# Substitutions in a minibinder against an Actinomycetes integrase

The target is an integrase from Actinomycetes, possibly a single domain of it.

Target sequence: MRDNTTGGQPKGMSREDLLALPVAVDLETSNRALGLGRSKGYELAKRGAYPCKVLRLGNAYRVVTADLLDLLGLAA

Starting binder sequence: HSKKLSKEGRKKMEAYIMKKLEKFEKRAQELLEQGKYEEAMELAFDFADWLNANFAEFFRQNLGFARKFRKSFGKMAREIQDKAQ

Folding the sequences together gives this model.
């Protein structure tokens, strides 16, 4: 019986997929990794309530992958 | 035609990529000191895109290095965002 550490595991992103992410990801990718709906994730980012640090450049958003992996328990 | 690098080749590639990170950090810090926060963030976005375009497979094959590198990049990127607020 294999129990992945899958509590809160994002749909469509395996551990291998998450560990292969670039150093920063767009908000869509981050929302998928965190299991956030698109509207909810964008709203949280806009109001500064996103679960991890969000980088902004104009209307573009990125999430630092190191923070994302830390939040998901994959930092090691 | 080598599909994976030797131990020495991997170390050299790590050093090369770390040198690029150091250059990014130095330039970002200079821009921050000048109050050019948007330019510093643009540099961070461009650097991240460049890394993904050129070294994604290397990072995939060298997860320990990738982890350390992502933490270092993240530290500077977060600092830029914090000052830009």
């Amino acid at each position: 019986m294999r129990d992945n550490t899958t509590g809160g595991q994002p749909k469509g992103m395996s551990r291998e997929d998450l560990l292969a992410l670039p150093v920063a990801v767009d908000l869509e990718t981050s929302n998928r990794a965190l299991g956030l709906g698109r509207s909810k994730g964008y709203e949280l980012a806009k109001r500064g309530a996103y679960p991890c640090k969000v980088l902004r450049l104009g209307n573009a958003y990125r999430v630092v992958t190191a923070d994302l992996l830390d939040l998901l328990g994959l930092a090691a | 035609h080598s599909k994976k690098l030797s131990k020495e080749g991997r170390k050299k590639m790590e050093a090369y990529i770390m040198k690029k990170l150091e250059k990014f950090e130095k330039r970002a810090q200079e821009l921050l000191e000048q109050g050019k926060y948007e330019e510093a963030m643009e540099l961070a976005f461009d650097f991240a895109d460049w890394l993904n375009a050129n070294f994604a497979e290397f990072f995939r094959q060298n997860l320990g290095f990738a982890r350390k590198f992502r933490k270092s990049f993240g530290k500077m990127a977060r600092e830029i965002q914090d000052k830009a607020q």

Nothing here is measured in a laboratory: both structures and outcomes are computed predictions.

Round 1. The substitution p.Phe45Asn replaces a ring on binder helix 2 that lies against target Leu55, Arg56, Leu57, Ala60, Tyr61 and Arg62. Predicted binding versus the starting design: far weaker. The variant cannot be placed reliably on the target, which suggests that a small amide is no substitute for a broad nonpolar face. The starting design remains the incumbent, the best so far.

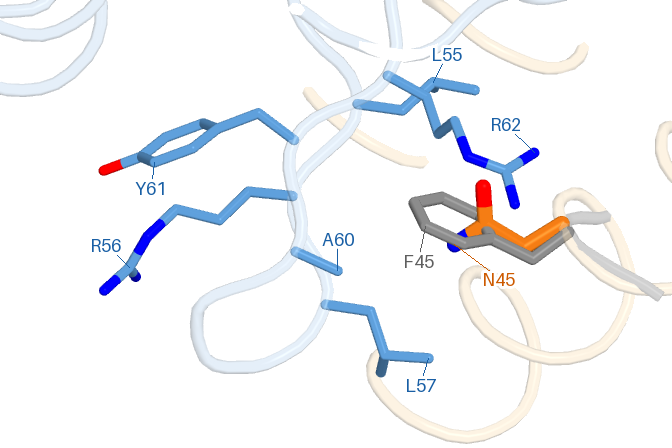
The site of p.Phe45Asn, with the old side chain gray, the new one orange, and target residues including Leu55, Leu57 and Arg62 blue. Dashes in these pictures mark polar contacts in a single prediction; the text goes by what most predictions agree on, which may be fewer bonds.

Round 2. With p.Phe45Glu, an acid replaces the same ring, which rests on target Leu55, Leu57, Arg62 and their neighbours. The predicted outcome is a large loss of binding. Again no dependable complex emerges. Burying a charge against leucines probably costs more than the nearby target arginines can repay.

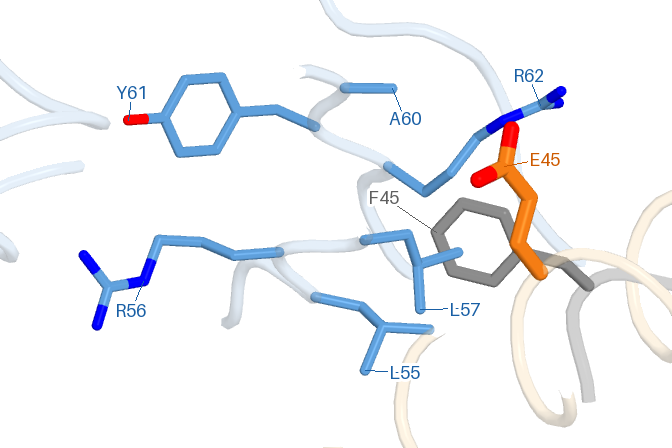
p.Phe45Glu beside target Leu55, Arg56, Leu57 and Arg62.

Round 3. The substitution p.Ala48Phe enlarges a helix 2 residue that only grazes target Val23 and Ala24. This form is predicted to perform far worse than the incumbent. The ring reaches target Ala24 and Arg62, but binder Leu51 loses target Val23, so the added bulk may disturb the seating of the helix.

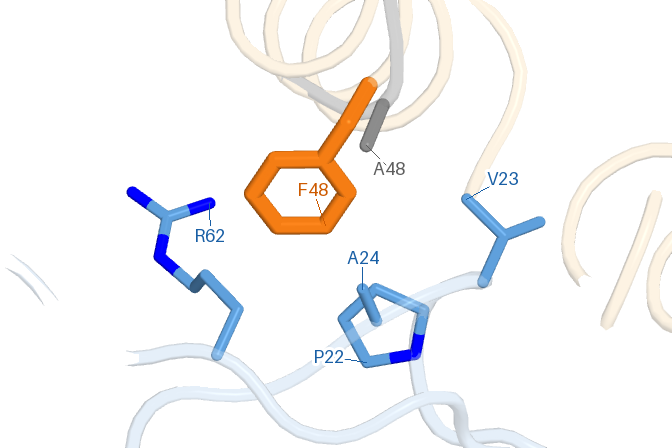
p.Ala48Phe with target Pro22, Val23, Ala24 and Arg62.

Round 4. In p.Met41Lys, a charged chain replaces a helix 2 methionine resting on target Leu55 and Leu57. If it is applied, binding is expected to go down. Lys41 leaves both leucines for target Arg56, hydrogen bonding to its backbone, while binder Arg70 gains target Leu69. These additions apparently do not offset the lost hydrophobic packing.

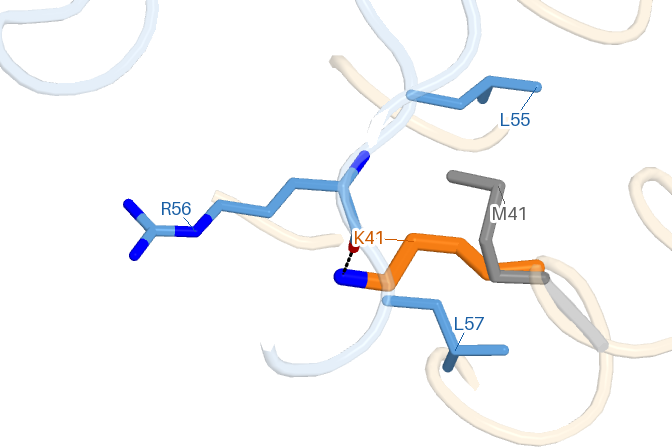
p.Met41Lys with target Leu55, Arg56 and Leu57.

Round 5. The substitution p.Asp49Glu lengthens a helix 2 acid in marginal contact with target Arg62. In this variant, predicted recognition of the target improves, and it becomes the incumbent. Glu49 has no persistent target partner, so the contacts do not explain the gain. One possibility is that aspartate, a poor helix former, is simply worth replacing.

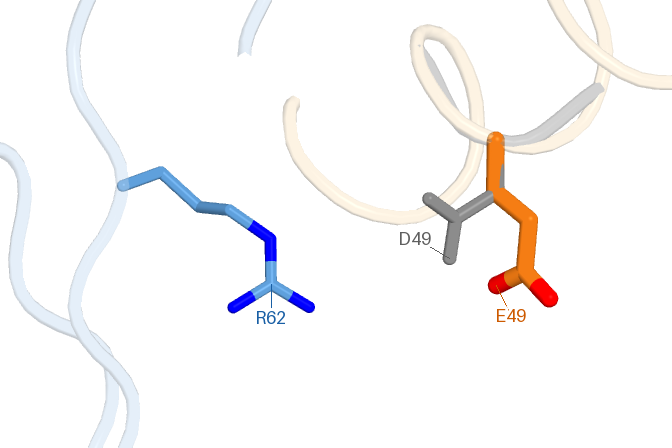
p.Asp49Glu with target Arg62.

Round 6. With p.Arg70Leu, helix 3 exchanges an arginine that hydrogen bonds to the backbone of target Leu19 and leans on Val23 and Thr65. The substitution is predicted to be highly detrimental to binding. No reliable bound arrangement is found. Leucine may lack both the reach and the polar tip needed to engage the target backbone here.

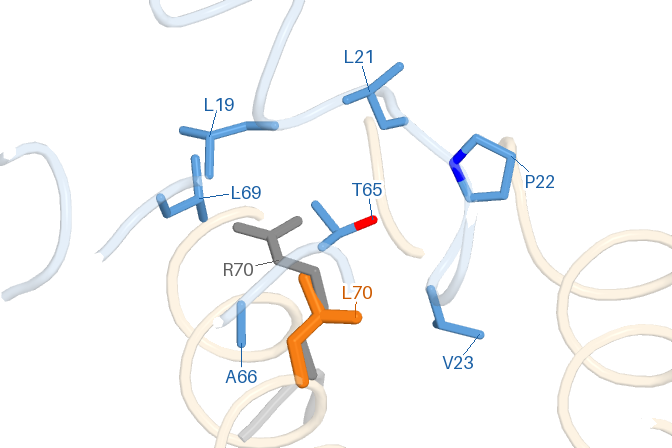
p.Arg70Leu with target Leu19, Val23 and Thr65.

Round 7. The substitution p.Leu63Ile moves the branch point of a helix 3 side chain that just brushes target Leu19. Predicted binding versus the incumbent: weaker. Ile63 makes the same faint contact, leaving the loss unexplained at the interface. Branching next to the backbone may suit the helix less well.

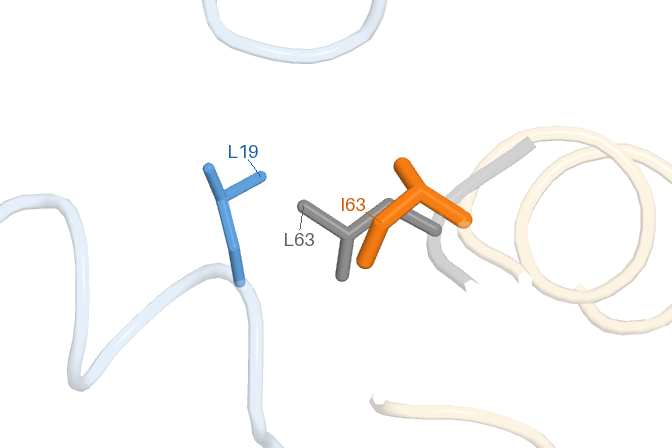
p.Leu63Ile with target Leu19.

Round 8. In p.Met41Gln, a neutral amide replaces the methionine covering target Leu55 and Leu57. The computed outcome is a loss of binding. Gln41 keeps Leu55 and bonds to the target Arg56 backbone, but Leu57 loses contact with both this position and binder Glu38. Other contacts shift too, including a new salt bridge from binder Glu49 to target Arg62. Reduced packing on Leu57 plausibly outweighs the polar gains.

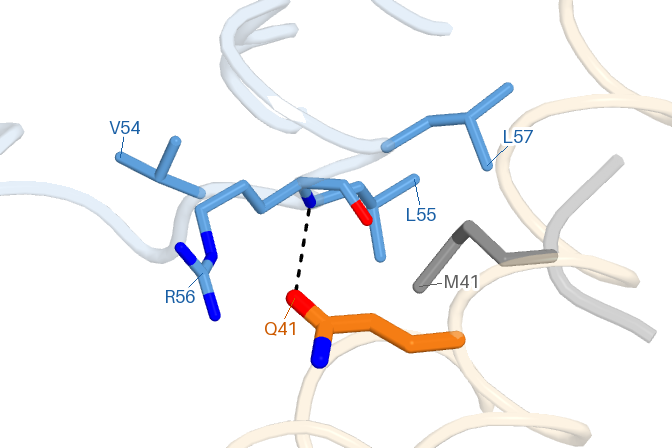
p.Met41Gln with target Val54, Leu55, Arg56 and Leu57.

Round 9. The substitution p.Phe45Trp enlarges the ring seated on target Leu55, Leu57, Ala60 and Arg62. This form is predicted to perform far worse than the incumbent. Its position on the target is uncertain. Aromatic character alone seems insufficient, and ring size and shape probably matter too.

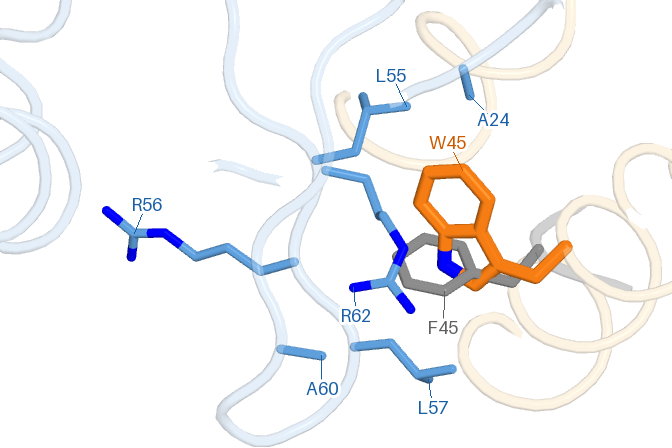
p.Phe45Trp with target Leu55, Leu57, Ala60 and Arg62.

Round 10. With p.Arg78Ile, a branched hydrocarbon replaces a helix 3 arginine that lies along target Lys53 and forms a salt bridge with target Asp67. If it is applied, binding is expected to go up, and it joins p.Asp49Glu in the incumbent. Ile78 gives up the salt bridge, keeps Lys53 and reaches target Val64. Compact nonpolar packing appears to be worth more here than the charge pair.

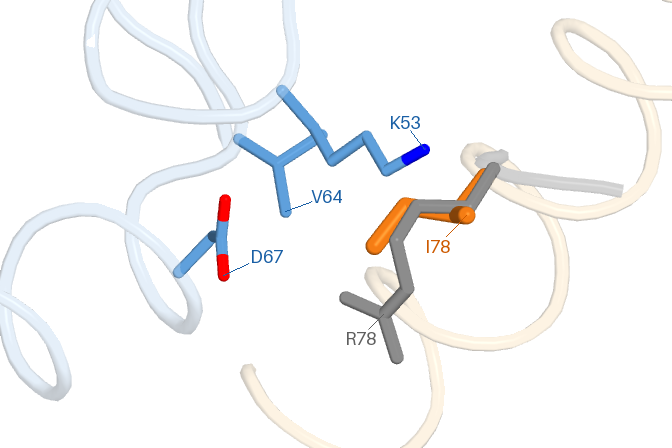
p.Arg78Ile with target Lys53, Val64 and Asp67.

Round 11. The substitution p.Phe45Gly removes the side chain spanning target Leu55, Arg56, Leu57, Ala60 and Arg62. Predicted recognition is far poorer than in the incumbent. Gly45 only skims Leu57 and Arg62. Binder Met41 moves from the two leucines to target Arg56 and Gly58, binder Glu42 loses Leu57, and binder Glu38 pairs with Arg56. The ring seems to hold its neighbours in register as well as covering the patch.

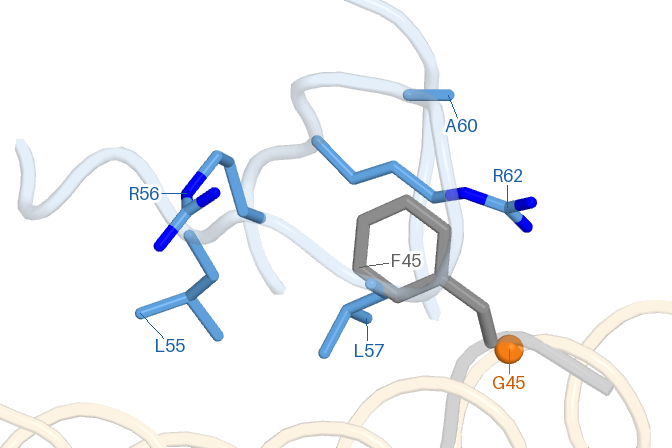
p.Phe45Gly with target Leu55, Arg56, Leu57 and Arg62.

Round 12. In p.Arg67Ser, serine replaces a helix 3 arginine that touches target Ala75 and Ala76 and hydrogen bonds to the Ala75 backbone. The substitution is predicted to be about neutral for binding and is not kept. Ser67 bonds to the Ala76 backbone instead, and binder Asp82 loses its salt bridge to target Lys53. The end of the target chain may be flexible enough to accept either donor.

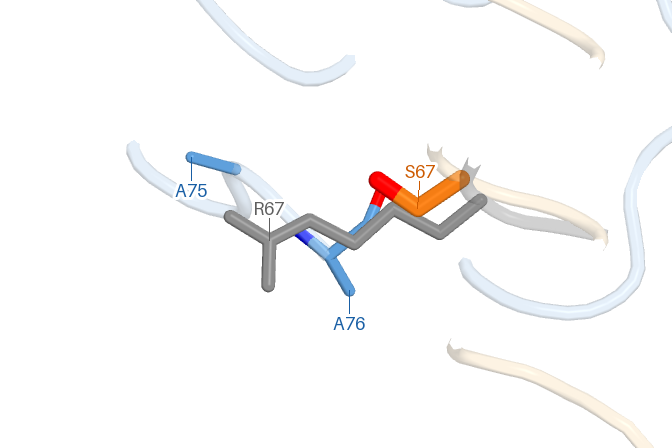
p.Arg67Ser with target Ala75 and Ala76.

Round 13. The substitution p.Arg70Trp puts an indole where arginine bonds to the target Leu19 backbone and meets Val23, Thr65 and Leu69. Predicted binding versus the incumbent: far weaker. There is no trustworthy complex to inspect. The wide, rigid indole may fit poorly or present its donor at an unsuitable angle.

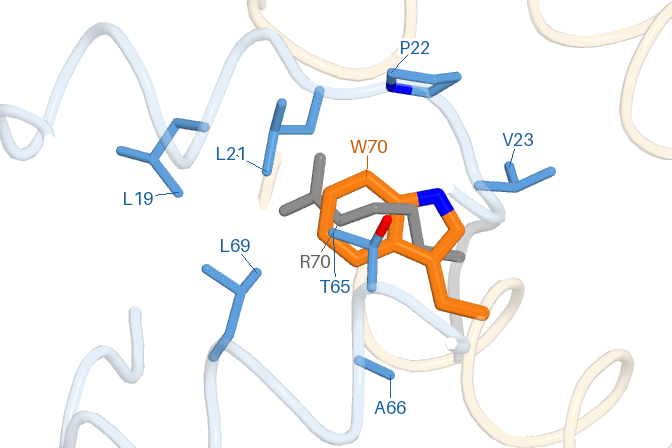
p.Arg70Trp with target Leu19, Val23, Thr65 and Leu69.

Round 14. Here p.Met41Gln recurs on the binder carrying Ile78, where Met41 still covers target Leu55 and Leu57. The predicted outcome is a loss of binding. Gln41 again trades Leu57 for a bond to the target Arg56 backbone. Among other shifts, binder Leu51 and Arg70 leave target Val23, and Ile78 leaves target Val64. The repeat supports a preference for a nonpolar side chain at position 41.

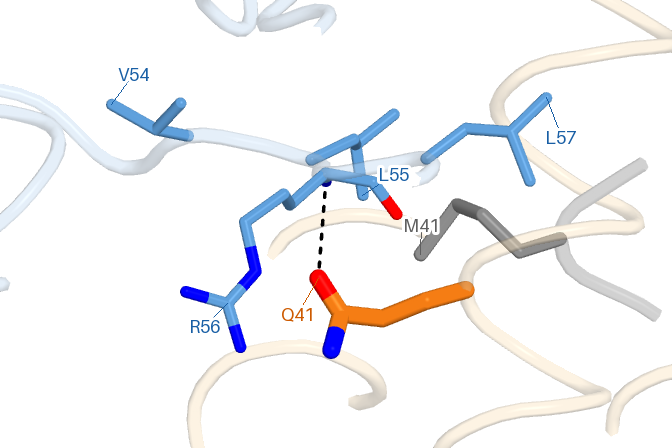
p.Met41Gln beside target Leu55, Arg56 and Leu57.

Round 15. The substitution p.Glu49Trp places a large aromatic at a helix 2 position with no lasting target contact. This form is predicted to perform roughly on a par with the incumbent, so Glu49 stays. Trp49 finds no steady partner either, consistent with the round 5 gain coming from the removal of aspartate.

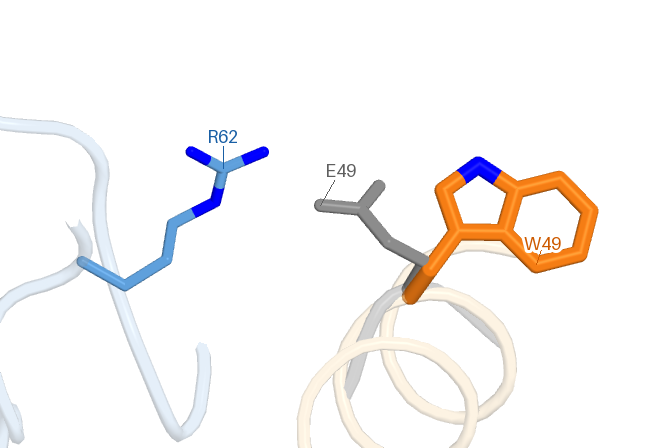
p.Glu49Trp with target Arg62.

Round 16. With p.Ile78Gln, an amide replaces the isoleucine set against target Lys53 and Val64. If it is applied, binding is expected to go down sharply. Gln78 makes only glancing contact with target Lys53 and Leu55, although binder Arg70 gains a bond to the target Leu21 backbone. Glutamine probably supplies neither isoleucine's packing nor arginine's charge pairing.

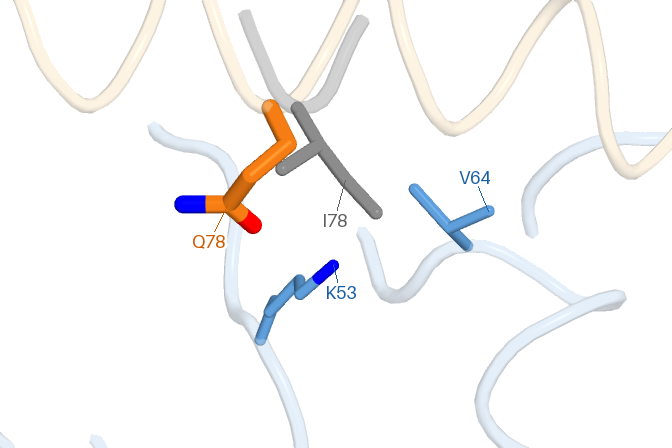
p.Ile78Gln with target Lys53 and Val64.

Round 17. The substitution p.Phe45Trp recurs on the current incumbent, whose Phe45 meets target Leu55, Arg56, Leu57, Ala60 and Arg62. Predicted recognition is far poorer in the variant. Trp45 sits on target Leu57, Ala60, Tyr61 and Arg62 but loses Leu55 and Arg56, suggesting that the larger ring cannot take the same seat.

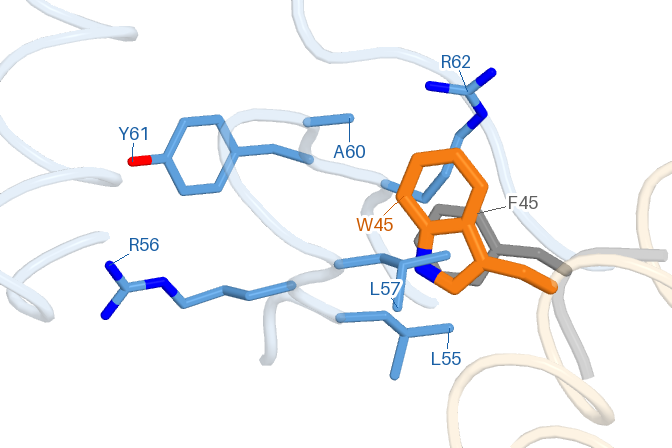
p.Phe45Trp with target Leu55, Leu57, Tyr61 and Arg62.

Round 18. In p.Arg70Tyr, a phenol replaces the arginine that bonds to the target Leu19 backbone and contacts Val23, Thr65 and Leu69. The substitution is predicted to be beneficial for binding and is kept. Tyr70 hydrogen bonds to the backbone of target Leu21 and Val23 and rests on Pro22, Val23 and Thr65, while binder Leu51 and Phe69 lose Val23. The likely advantage is a flat ring tipped by a hydroxyl that can both donate and accept hydrogen bonds.

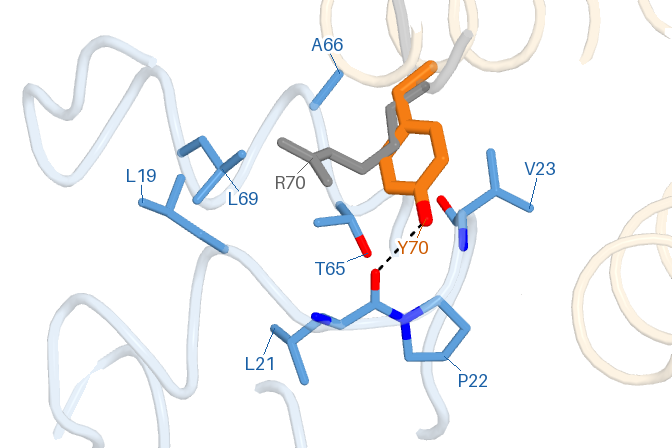
p.Arg70Tyr with target Leu21, Pro22, Val23 and Thr65.

The best design overall is p.Asp49Glu/p.Arg70Tyr/p.Arg78Ile, predicted to bind far better than the starting design, with a confidently modelled interface.

Final binder sequence: HSKKLSKEGRKKMEAYIMKKLEKFEKRAQELLEQGKYEEAMELAFDFAEWLNANFAEFFRQNLGFARKFYKSFGKMAIEIQDKAQ

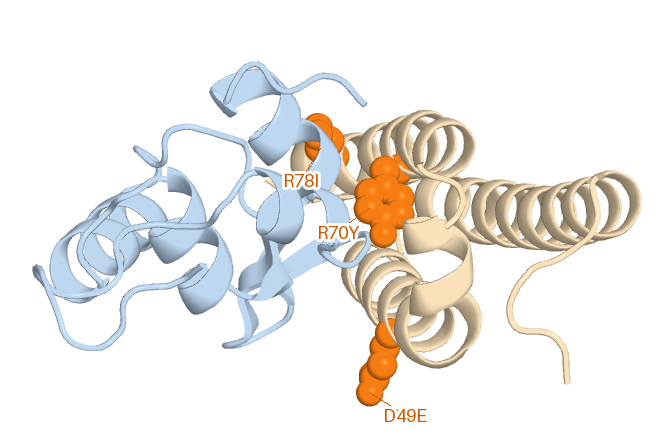
The whole final complex, with the target pale blue, the binder pale orange and the side chains of p.Asp49Glu/p.Arg70Tyr/p.Arg78Ile as orange spheres.

The predictions favor a binder that covers the target's strand surface around Leu55 and Leu57 with well-fitted nonpolar side chains. On helix 2, that means phenylalanine at 45, where every replacement tried fares far worse, and methionine at 41. On helix 3, they favor isoleucine at 78, beside target Lys53, and a side chain at 70 that both packs on target Val23 and Thr65 and bonds to the nearby loop backbone, with tyrosine the best tried. Binder Phe73, Ala77, Gln81 and Asp82 also line the modelled interface, but their preferences are untested. Binder positions 49 and 67 look more permissive, taking glutamate or tryptophan, and arginine or serine, respectively.

In the binder, the predictions argue against polar side chains at 41 and 45, a larger ring at 45, phenylalanine at 48, aspartate at 49, isoleucine at 63, leucine or tryptophan at 70, and glutamine at 78. Along the target's strands, they favor keeping hydrophobic packing over trading it for a hydrogen bond or salt bridge.